The target is the bacterial enamine deaminase RidA: MSKNITRMNPATLPNAEELGYSQISIVEPGRMAYVSGQVARRPDSSAIPESLEEQTKIAAGNALAALDALGATPDDIAIMRIFMTDLNDAAMAEAFPVILDMLAGTKPSITGVGVAALAEPDLKIEIELTVRLPD

The starting nanobody, numbered sequentially along its chain, was: QVQLQESGGGLVQAGGSLRLSCAASGSTLKFPVMGWYRQAPGKQRELVAAIRINGFAKYANSVKGRFTISRDNAANTVYLQMNSLKPEDTAVYYCNVIILKASLTGDKYWGQGTQVTVSS

Predicted complex (target, then binder):
């Protein structure tokens, strides 16, 4: 657990903790990193997989690579934003377990949003991180 | 329509063991959370254990070290291994599953319950 971020789930909001995220993240002063949205593209120009599950694995893997470059871990994520081109119950149920695996038990704040398109027509998901760097 | 079928309850002597099973059917959606609650006569229903699809488990303090929750994601089945049973574990045990909505909220579904009775 990060010493610099406090997770809060007030009873007056829906229970996010049981689903693996937090309604509120309180961040202590310090350096912040803003990670560009990660999609299902690898440095080696591999094709974009067709399935949402595989795209989510790649995007989450890229987000972890960004955390590694920062000397950070998932505990240091203040908020994660998830953008999907076809957001529905089935799509979220397919993608979210992969995201929980990436988070390794940490419970950042999370926003999920449906969008009309991402930067390439075959992209189904994009993951953006706001990170509080370790001291 | 989600349907939950609990099994494995019964009568057992103190110190004994039982294994509860709950199979979920009627949905093609994955269940991010499955779990067990219990309700003793005259008391409110309380969480016993919950397990997320990635295997992260949470237990009530009163059962830690004695009960183990597990799940088979391919079979949509959750298990509760109950060891070192005590008379205070006597209750109706209810299976619970959550379906994740696109809004990142959960719809909860409940089984009909299975009786566990621990005799002294």
């Amino acid at each position: 657990m990060s010493k610099n971020i406090t997770r809060m789930n007030p009873a007056t909001l829906p229970n996010a903790e049981e689903l693996g995220y937090s309604q509120i993240s309180i961040v202590e002063p310090g350096r912040m990193a803003y990670v560009s949205g990660q999609v299902a593209r690898r440095p080696d120009s591999s094709a974009i997989p067709e399935s949402l599950e595989e795209q989510t694995k790649i995007a989450a893997g890229n987000a972890l690579a960004a955390l590694d470059a920062l000397g950070a871990t998932p505990d240091d994520i203040a908020i994660m934003r998830i953008f999907m081109t076809d957001l529905n119950d089935a799509a979220m149920a397919e993608a979210f377990p992969v995201i929980l695996d990436m988070l390794a038990g940490t419970k950042p704040s999370i926003t999920g949003v449906g969008v009309a398109a991402l930067a390439e027509p075959d992209l189904k998901i994009e993951i953006e991180l706001t990170v509080r760097l370790p001291d | 329509q989600v349907q939950l079928q609990e099994s494995g309850g019964g009568l057992v002597q103190a110190g004994g063991s039982l294994r509860l099973s709950c199979a979920a059917s009627g949905s093609t959606l994955k269940f991010p959370v499955m779990g067990w609650y219990r309700q003793a006569p005259g008391k409110q229903r309380e969480l016993v254990a919950a397990i997320r699809i990635n295997g992260f488990a949470k237990y009530a303090n009163s059962v830690k070290g004695r009960f183990t929750i597990s799940r088979d994601n391919a079979a949509n089945t959750v298990y509760l291994q109950m060891n070192s049973l005590k008379p205070e574990d006597t209750a109706v045990y209810y299976c619970n599953v959550i379906i994740l909505k696109a809004s990142l909220t959960g719809d909860k579904y409940w089984g009909q319950g299975t009786q566990v009775t621990v005799s002294s």

All structures and binding effects described here were inferred by computation, not observed in experiments.

Trial 1 made the substitutions P32S + L104M + K108P. Binder Pro32 had no lasting contact, while Lys108 formed a salt bridge with target Glu18. Binder Leu104 lay against target Tyr21, Met92, Phe96 and Ile110, with a backbone hydrogen bond to Tyr21. The modelled interface improved, and this variant became the running best. Met104 kept the same contacts, Ser32 grazed target Leu19, and Pro108 gave up the salt bridge. These contacts did not readily explain the gain.

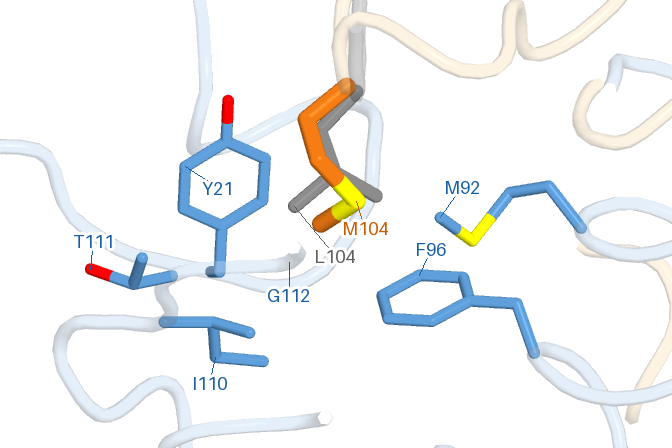
L104M beside target Tyr21, Met92, Phe96 and Ile110, with the old side chain gray, the new one orange and target residues blue. These views use one predicted model apiece and draw its polar contacts as dashes; the text counts only contacts that most of the models share.

Trial 2 combined I53F + K101N + M104L. Binder Ile53 rested on target Pro97, Lys101 paired with target Asp89, and Met104 occupied the hydrophobic patch around target Phe96. The modelled interface deteriorated sharply. No reliable binding pose emerged, so lost charge pairing and crowding by the phenyl ring were only possible causes.

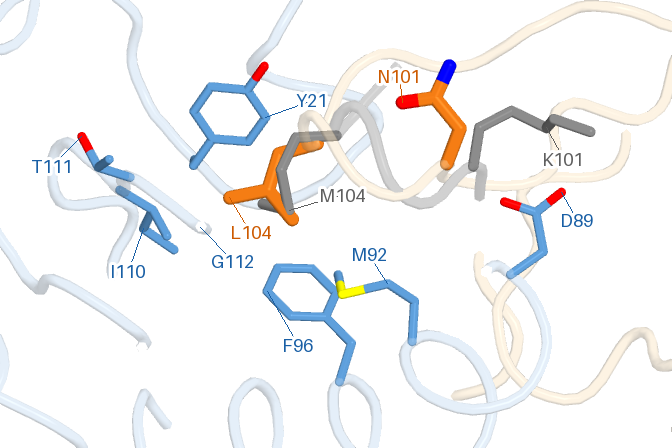
M104L and K101N with target Tyr21, Asp89, Met92 and Phe96.

In trial 3, K30L + F56Y + M104L changed binder Lys30, which had no stable partner, Phe56, which lay on target Ala104 and Gly105, and Met104 in its hydrophobic patch. A large deterioration of the modelled interface followed. Leu30 reached target Ala93 and Pro97, and Leu104 kept the methionine's contacts, but Tyr56 left its loop and binder Arg52 lost target Gly20. Those losses may have outweighed the added packing.

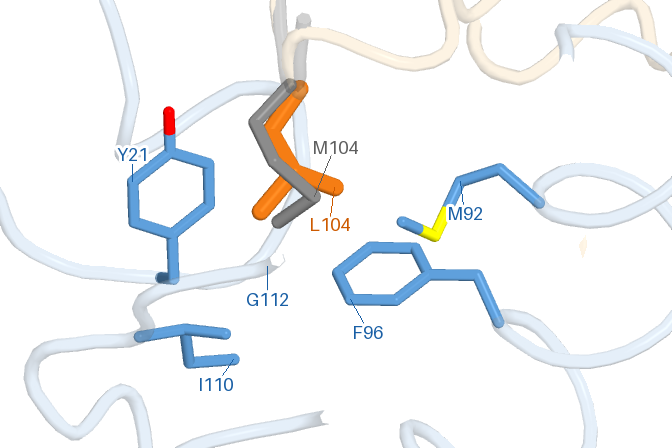
M104L among target Tyr21, Met92, Phe96 and Ile110.

Trial 4 introduced L29M + L100F + K101I. Binder Leu29 touched target Asp89 and Ala90, binder Leu100 sat against target Leu19, Met92 and Phe96, and Lys101 bridged to target Asp89. The modelled interface deteriorated greatly, and the nanobody could not be placed with confidence. Isoleucine cannot pair with a carboxylate, and phenylalanine may have been too bulky, but neither effect was isolated.

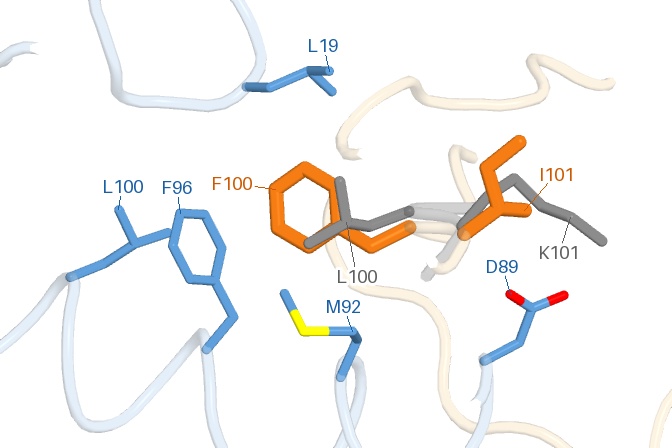
L100F and K101I near target Leu19, Asp89, Met92 and Phe96.

Trial 5 was F56Q + A102V. Binder Phe56 covered target Ala104 and Gly105, while Ala102 lay along target Leu87, Asn88 and Asp89, its backbone hydrogen-bonded to Asp89. The modelled interface deteriorated severely. With the pose uncertain, contacts could not show whether the polar glutamine or the branched valine was responsible.

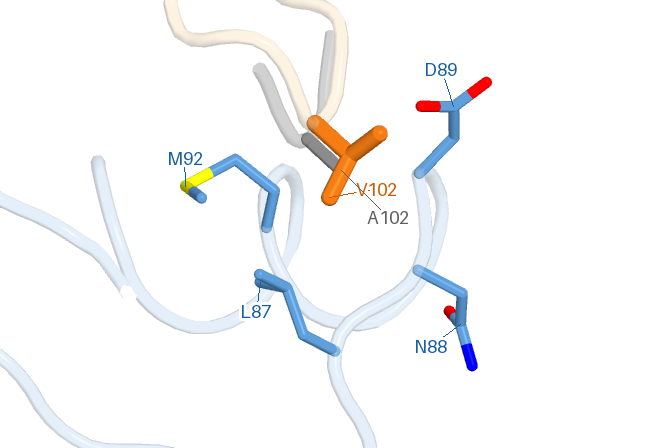
A102V alongside target Leu87, Asn88, Asp89 and Met92.

Trial 6 applied R52G + I53L + G106D. Binder Arg52 touched target Gly20 and sat near the like charge of target Lys107. Ile53 met target Pro97, and Gly106 brushed target Leu19. The result was a steep deterioration of the modelled interface, with no dependable pose. Glycine allows unusual backbone angles, so adding one and removing another might have disturbed the binder's loops.

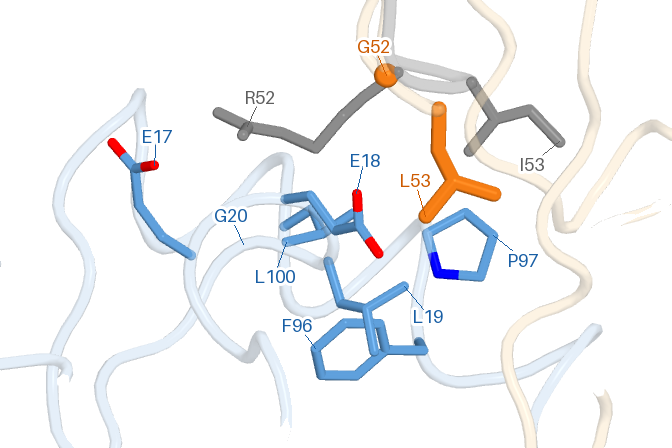
R52G and I53L, overlaid on the earlier design's pose, with target Leu19, Gly20 and Pro97.

Trial 7 paired N54W + F56L. Binder Asn54 touched target Leu100 and hydrogen-bonded to its backbone, while Phe56 contacted target Ala104 and Gly105. The modelled interface deteriorated markedly, leaving the binding geometry unresolved. A large indole probably could not reproduce the small amide's hydrogen bond, although the second substitution may have contributed.

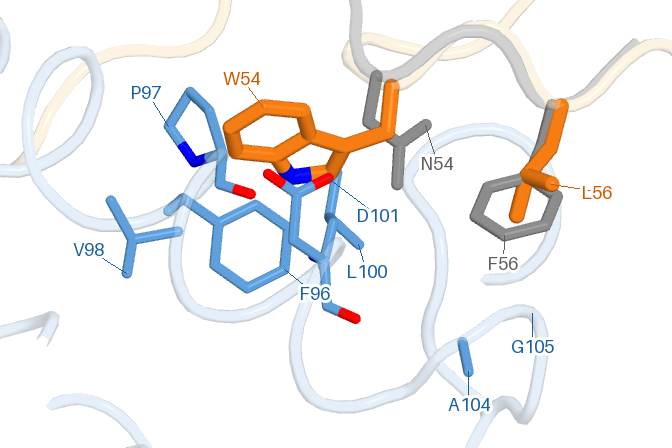
N54W and F56L, overlaid on the earlier design's pose, with target Leu100, Asp101, Ala104 and Gly105.

Trial 8 made S32L + M104L. Binder Ser32 only grazed target Leu19, and Met104 sat among target Tyr21, Met92, Phe96 and Ile110. The modelled interface improved, giving a new running best. Leu32 packed against target Leu19 and Phe96, although binder Leu100 lost its own contact with Leu19. Since position 104 kept the same partners, the likelier source of the gain was Leu32, a nonpolar side chain long enough to span two hydrophobic target residues.

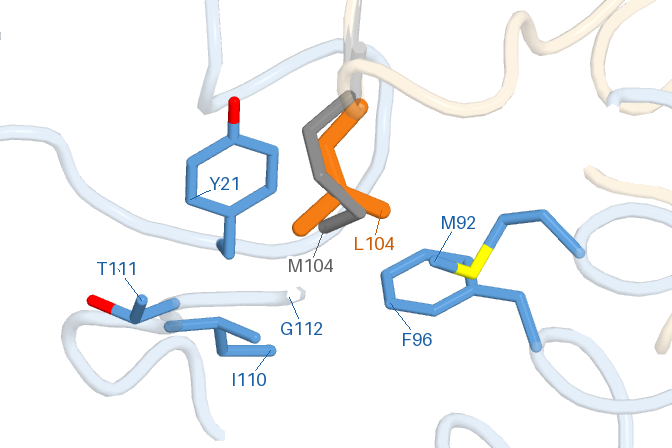
M104L surrounded by target Tyr21, Met92, Phe96 and Ile110.

In trial 9, A102Y + L104F replaced binder Ala102, on the target loop at Leu87 and Asn88, and Leu104, in the patch around target Phe96. The modelled interface deteriorated substantially. Both aromatic residues retained the earlier contacts and backbone hydrogen bonds, and Phe104 also reached target Gly112. The contacts did not explain the loss, though the rings may have fitted only with strain.

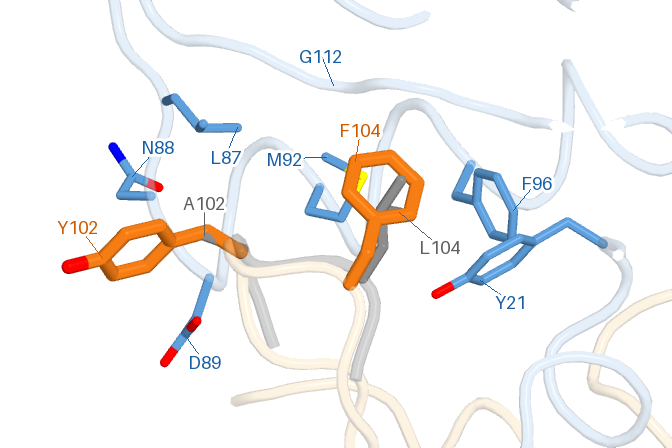
L104F and A102Y with target Tyr21, Leu87, Asp89, Phe96 and Gly112.

Trial 10 brought K58Y + I98H. Binder Lys58 formed a salt bridge with target Glu17, and Ile98 leaned on target Glu18. The modelled interface deteriorated heavily, and no trustworthy pose was found. Removing a positive charge from beside this acidic stretch was one plausible cause.

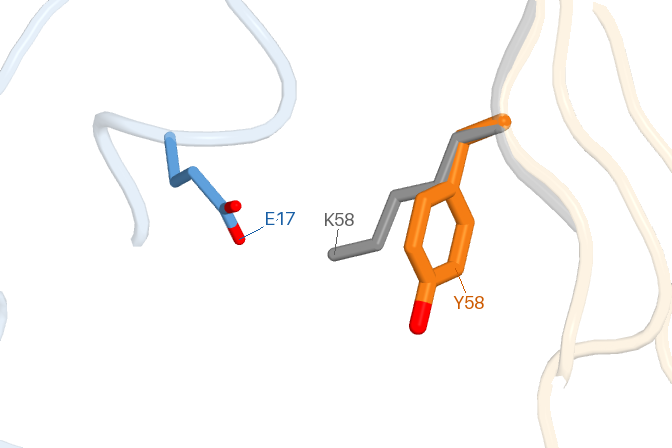
K58Y, overlaid on the earlier design's pose, next to target Glu17.

Trial 11 tested R52L + K101R. Binder Arg52 lay on target Gly20, close to target Lys107, while Lys101 was paired with target Asp89. This time the modelled interface improved, and both substitutions entered the running best. Leu52 settled against target Leu19, and Arg101 preserved the salt bridge. Trading charge repulsion for hydrophobic packing probably helped, but Arg101 may have shared the credit.

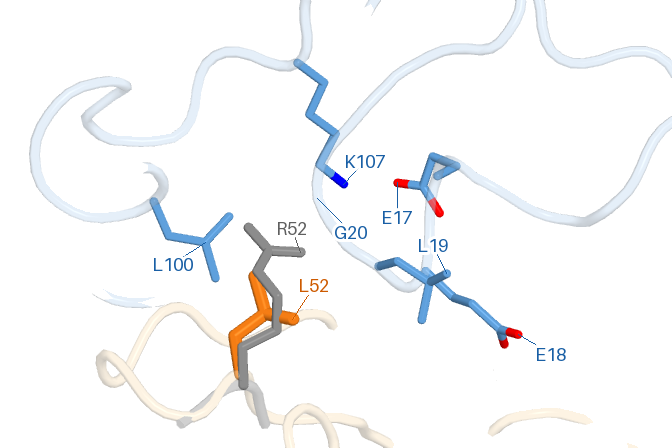
R52L near target Leu19, Gly20 and Lys107.

Trial 12 consisted of L32P + T105Y. Binder Leu32 spanned target Leu19 and Phe96, whereas Thr105 scarcely reached Leu19. The modelled interface deteriorated sharply. Pro32 held no contact, and Tyr105 only skimmed target Pro14 and Leu19, although binder Leu100 regained Leu19. Together with trial 8, this suggested that the packing of Leu32 mattered.

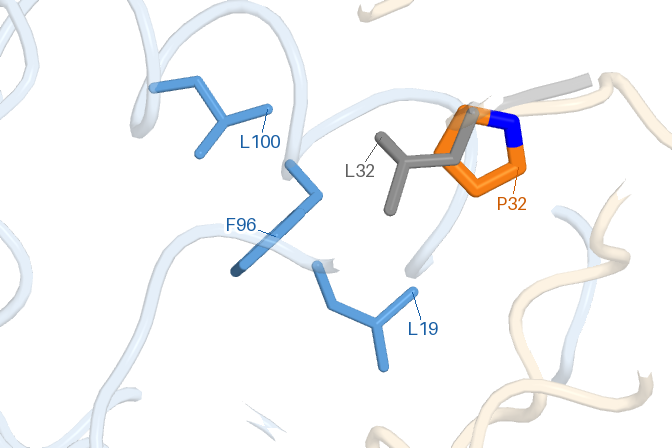
L32P with target Leu19, Phe96 and Leu100.

Trial 13 joined I53L + F56L + A102F, at binder positions that touched target Pro97, Ala104 and Gly105, and Leu87 and Asn88, respectively. A major deterioration of the modelled interface resulted. Leu53 kept target Pro97, Leu56 held only target Gly105, and Phe102 added packing against target Asp89 and Met92. Elsewhere, binder Lys30 gained target Ala93, but Leu29 lost target Ala90 and Leu104 lost target Ile110. Extra bulk at 102 may have shifted the binder on its site.

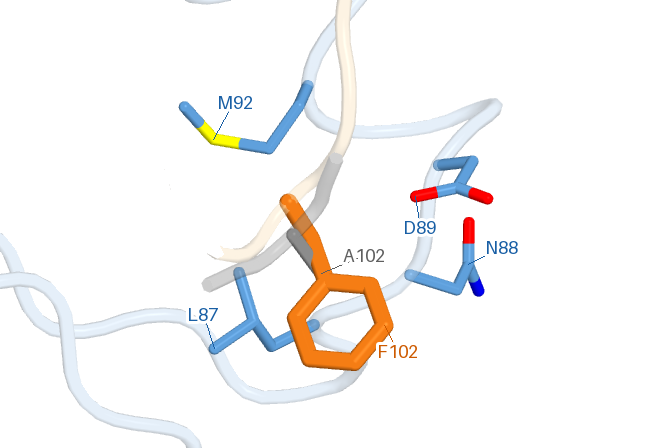
A102F beside target Leu87, Asn88, Asp89 and Met92.

Trial 14 made F31P + V33T + F56D. Binder Phe31 had no persistent contact, Val33 lightly touched target Glu18 and Leu19, and Phe56 rested on target Ala104 and Gly105. The modelled interface was essentially unchanged, so the running best stayed. Thr33 hydrogen-bonded to the backbone of target Glu18, Asp56 just brushed target Gly105, and binder Leu100 picked up target Leu19. The gains may have offset the lost packing, and in this combination the ring at 56 was dispensable.

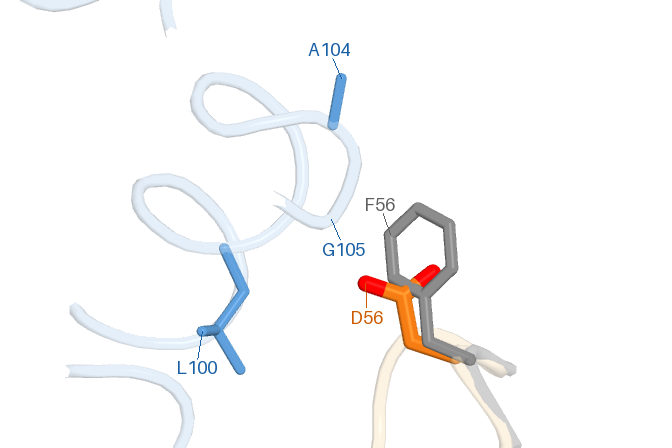
F56D near target Leu100, Ala104 and Gly105.

In trial 15, K58I + I98R replaced binder Lys58, the partner of target Glu17, and Ile98, which lay against target Glu18. The modelled interface deteriorated. Arg98 formed a salt bridge with Glu18 and touched target Leu19, but Ile58 lost Glu17 and merely grazed target Lys107. Binder Lys30, Tyr37 and Leu52 gained target Ala93, Glu18 and Leu100, respectively, while binder Leu29, Leu100 and Leu104 lost target Ala90, Phe96 and Ile110. The new interactions apparently did not repay the lost ion pair and hydrophobic packing.

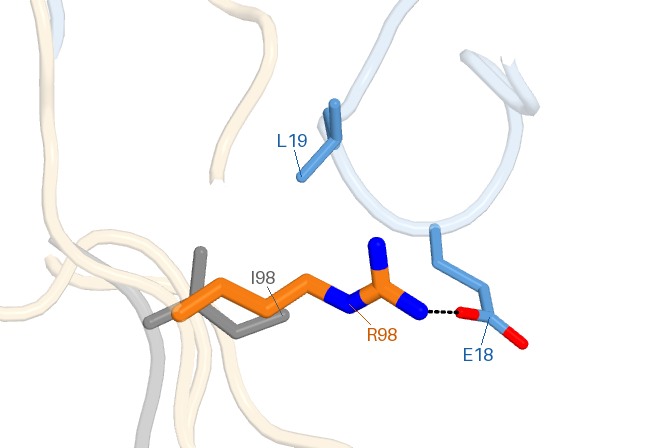
I98R with target Glu18 and Leu19.

Trial 16 introduced K30Y + V33I + I53V. Binder Lys30 lacked a steady partner, Val33 skimmed target Glu18 and Leu19, and Ile53 sat on target Pro97. The modelled interface deteriorated greatly. Tyr30 reached target Ala93 and Pro97, Ile33 packed more fully against target Glu18 and Leu19, and Val53 kept Pro97. However, binder Leu29 lost target Asp89 and Ala90, and Leu32 lost target Phe96, suggesting that the new contacts displaced more useful ones.

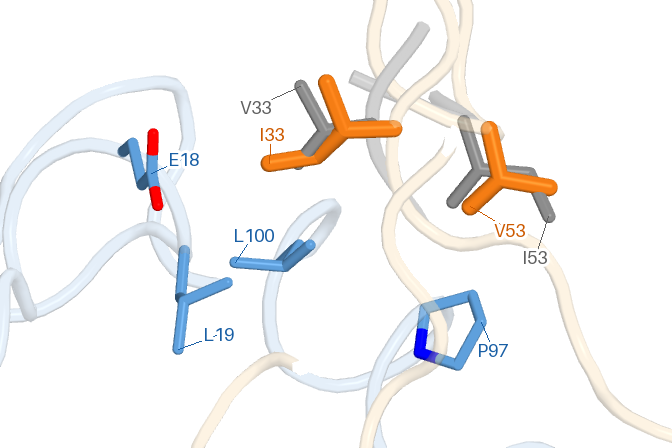
V33I and I53V with target Glu18, Leu19 and Pro97.

The best design overall came from trial 11. It differed from the start by P32L + R52L + K101R + K108P, and its modelled interface was greatly improved and confidently predicted: QVQLQESGGGLVQAGGSLRLSCAASGSTLKFLVMGWYRQAPGKQRELVAAILINGFAKYANSVKGRFTISRDNAANTVYLQMNSLKPEDTAVYYCNVIILRASLTGDPYWGQGTQVTVSS

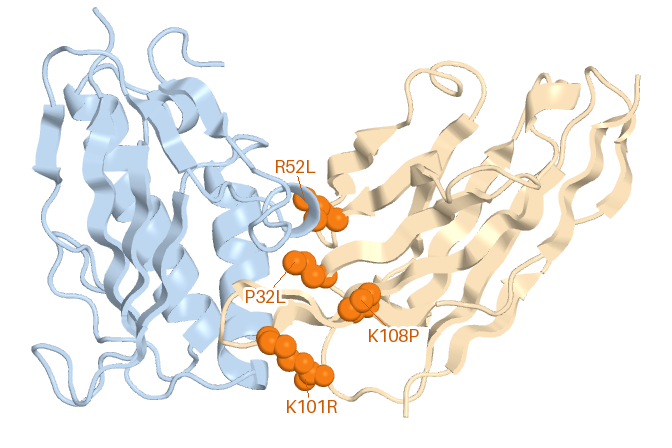
The final complex, with the target pale blue, the binder pale orange and side chains that differ from the start as orange spheres.

Against this target, the predictions favored medium-sized aliphatic side chains over the hydrophobic surface. Binder Leu32 spanned target Leu19 and Phe96, Leu52 met target Leu19, and binder Leu100 and Leu104 covered target Met92 and Phe96, with Leu104 also reaching target Tyr21 and Ile110. Around them, binder Leu29 lay on target Asp89 and Ala90, Ile53 on target Pro97, and Ile98 on target Glu18.

The favored polar contacts were positive side chains at binder 58 and 101, facing target Glu17 and Asp89, and a small amide at 54, hydrogen-bonded to target Asp101 in the final model. Backbone hydrogen bonds linked binder Ala102 and Leu104 to target Asp89 and Tyr21. Binder Phe56 covered target Ala104 and Gly105, though one variant did about as well without it.

The predictions disfavored variants with larger residues at binder 102, aromatic rings at 100 or 104, neutral residues at 58 or 101, or hydrophobic additions at 30 accompanied by lost packing elsewhere. A positive charge at 52, near target Lys107, also seemed best avoided. Because every trial changed several residues, each of these preferences remained an inference.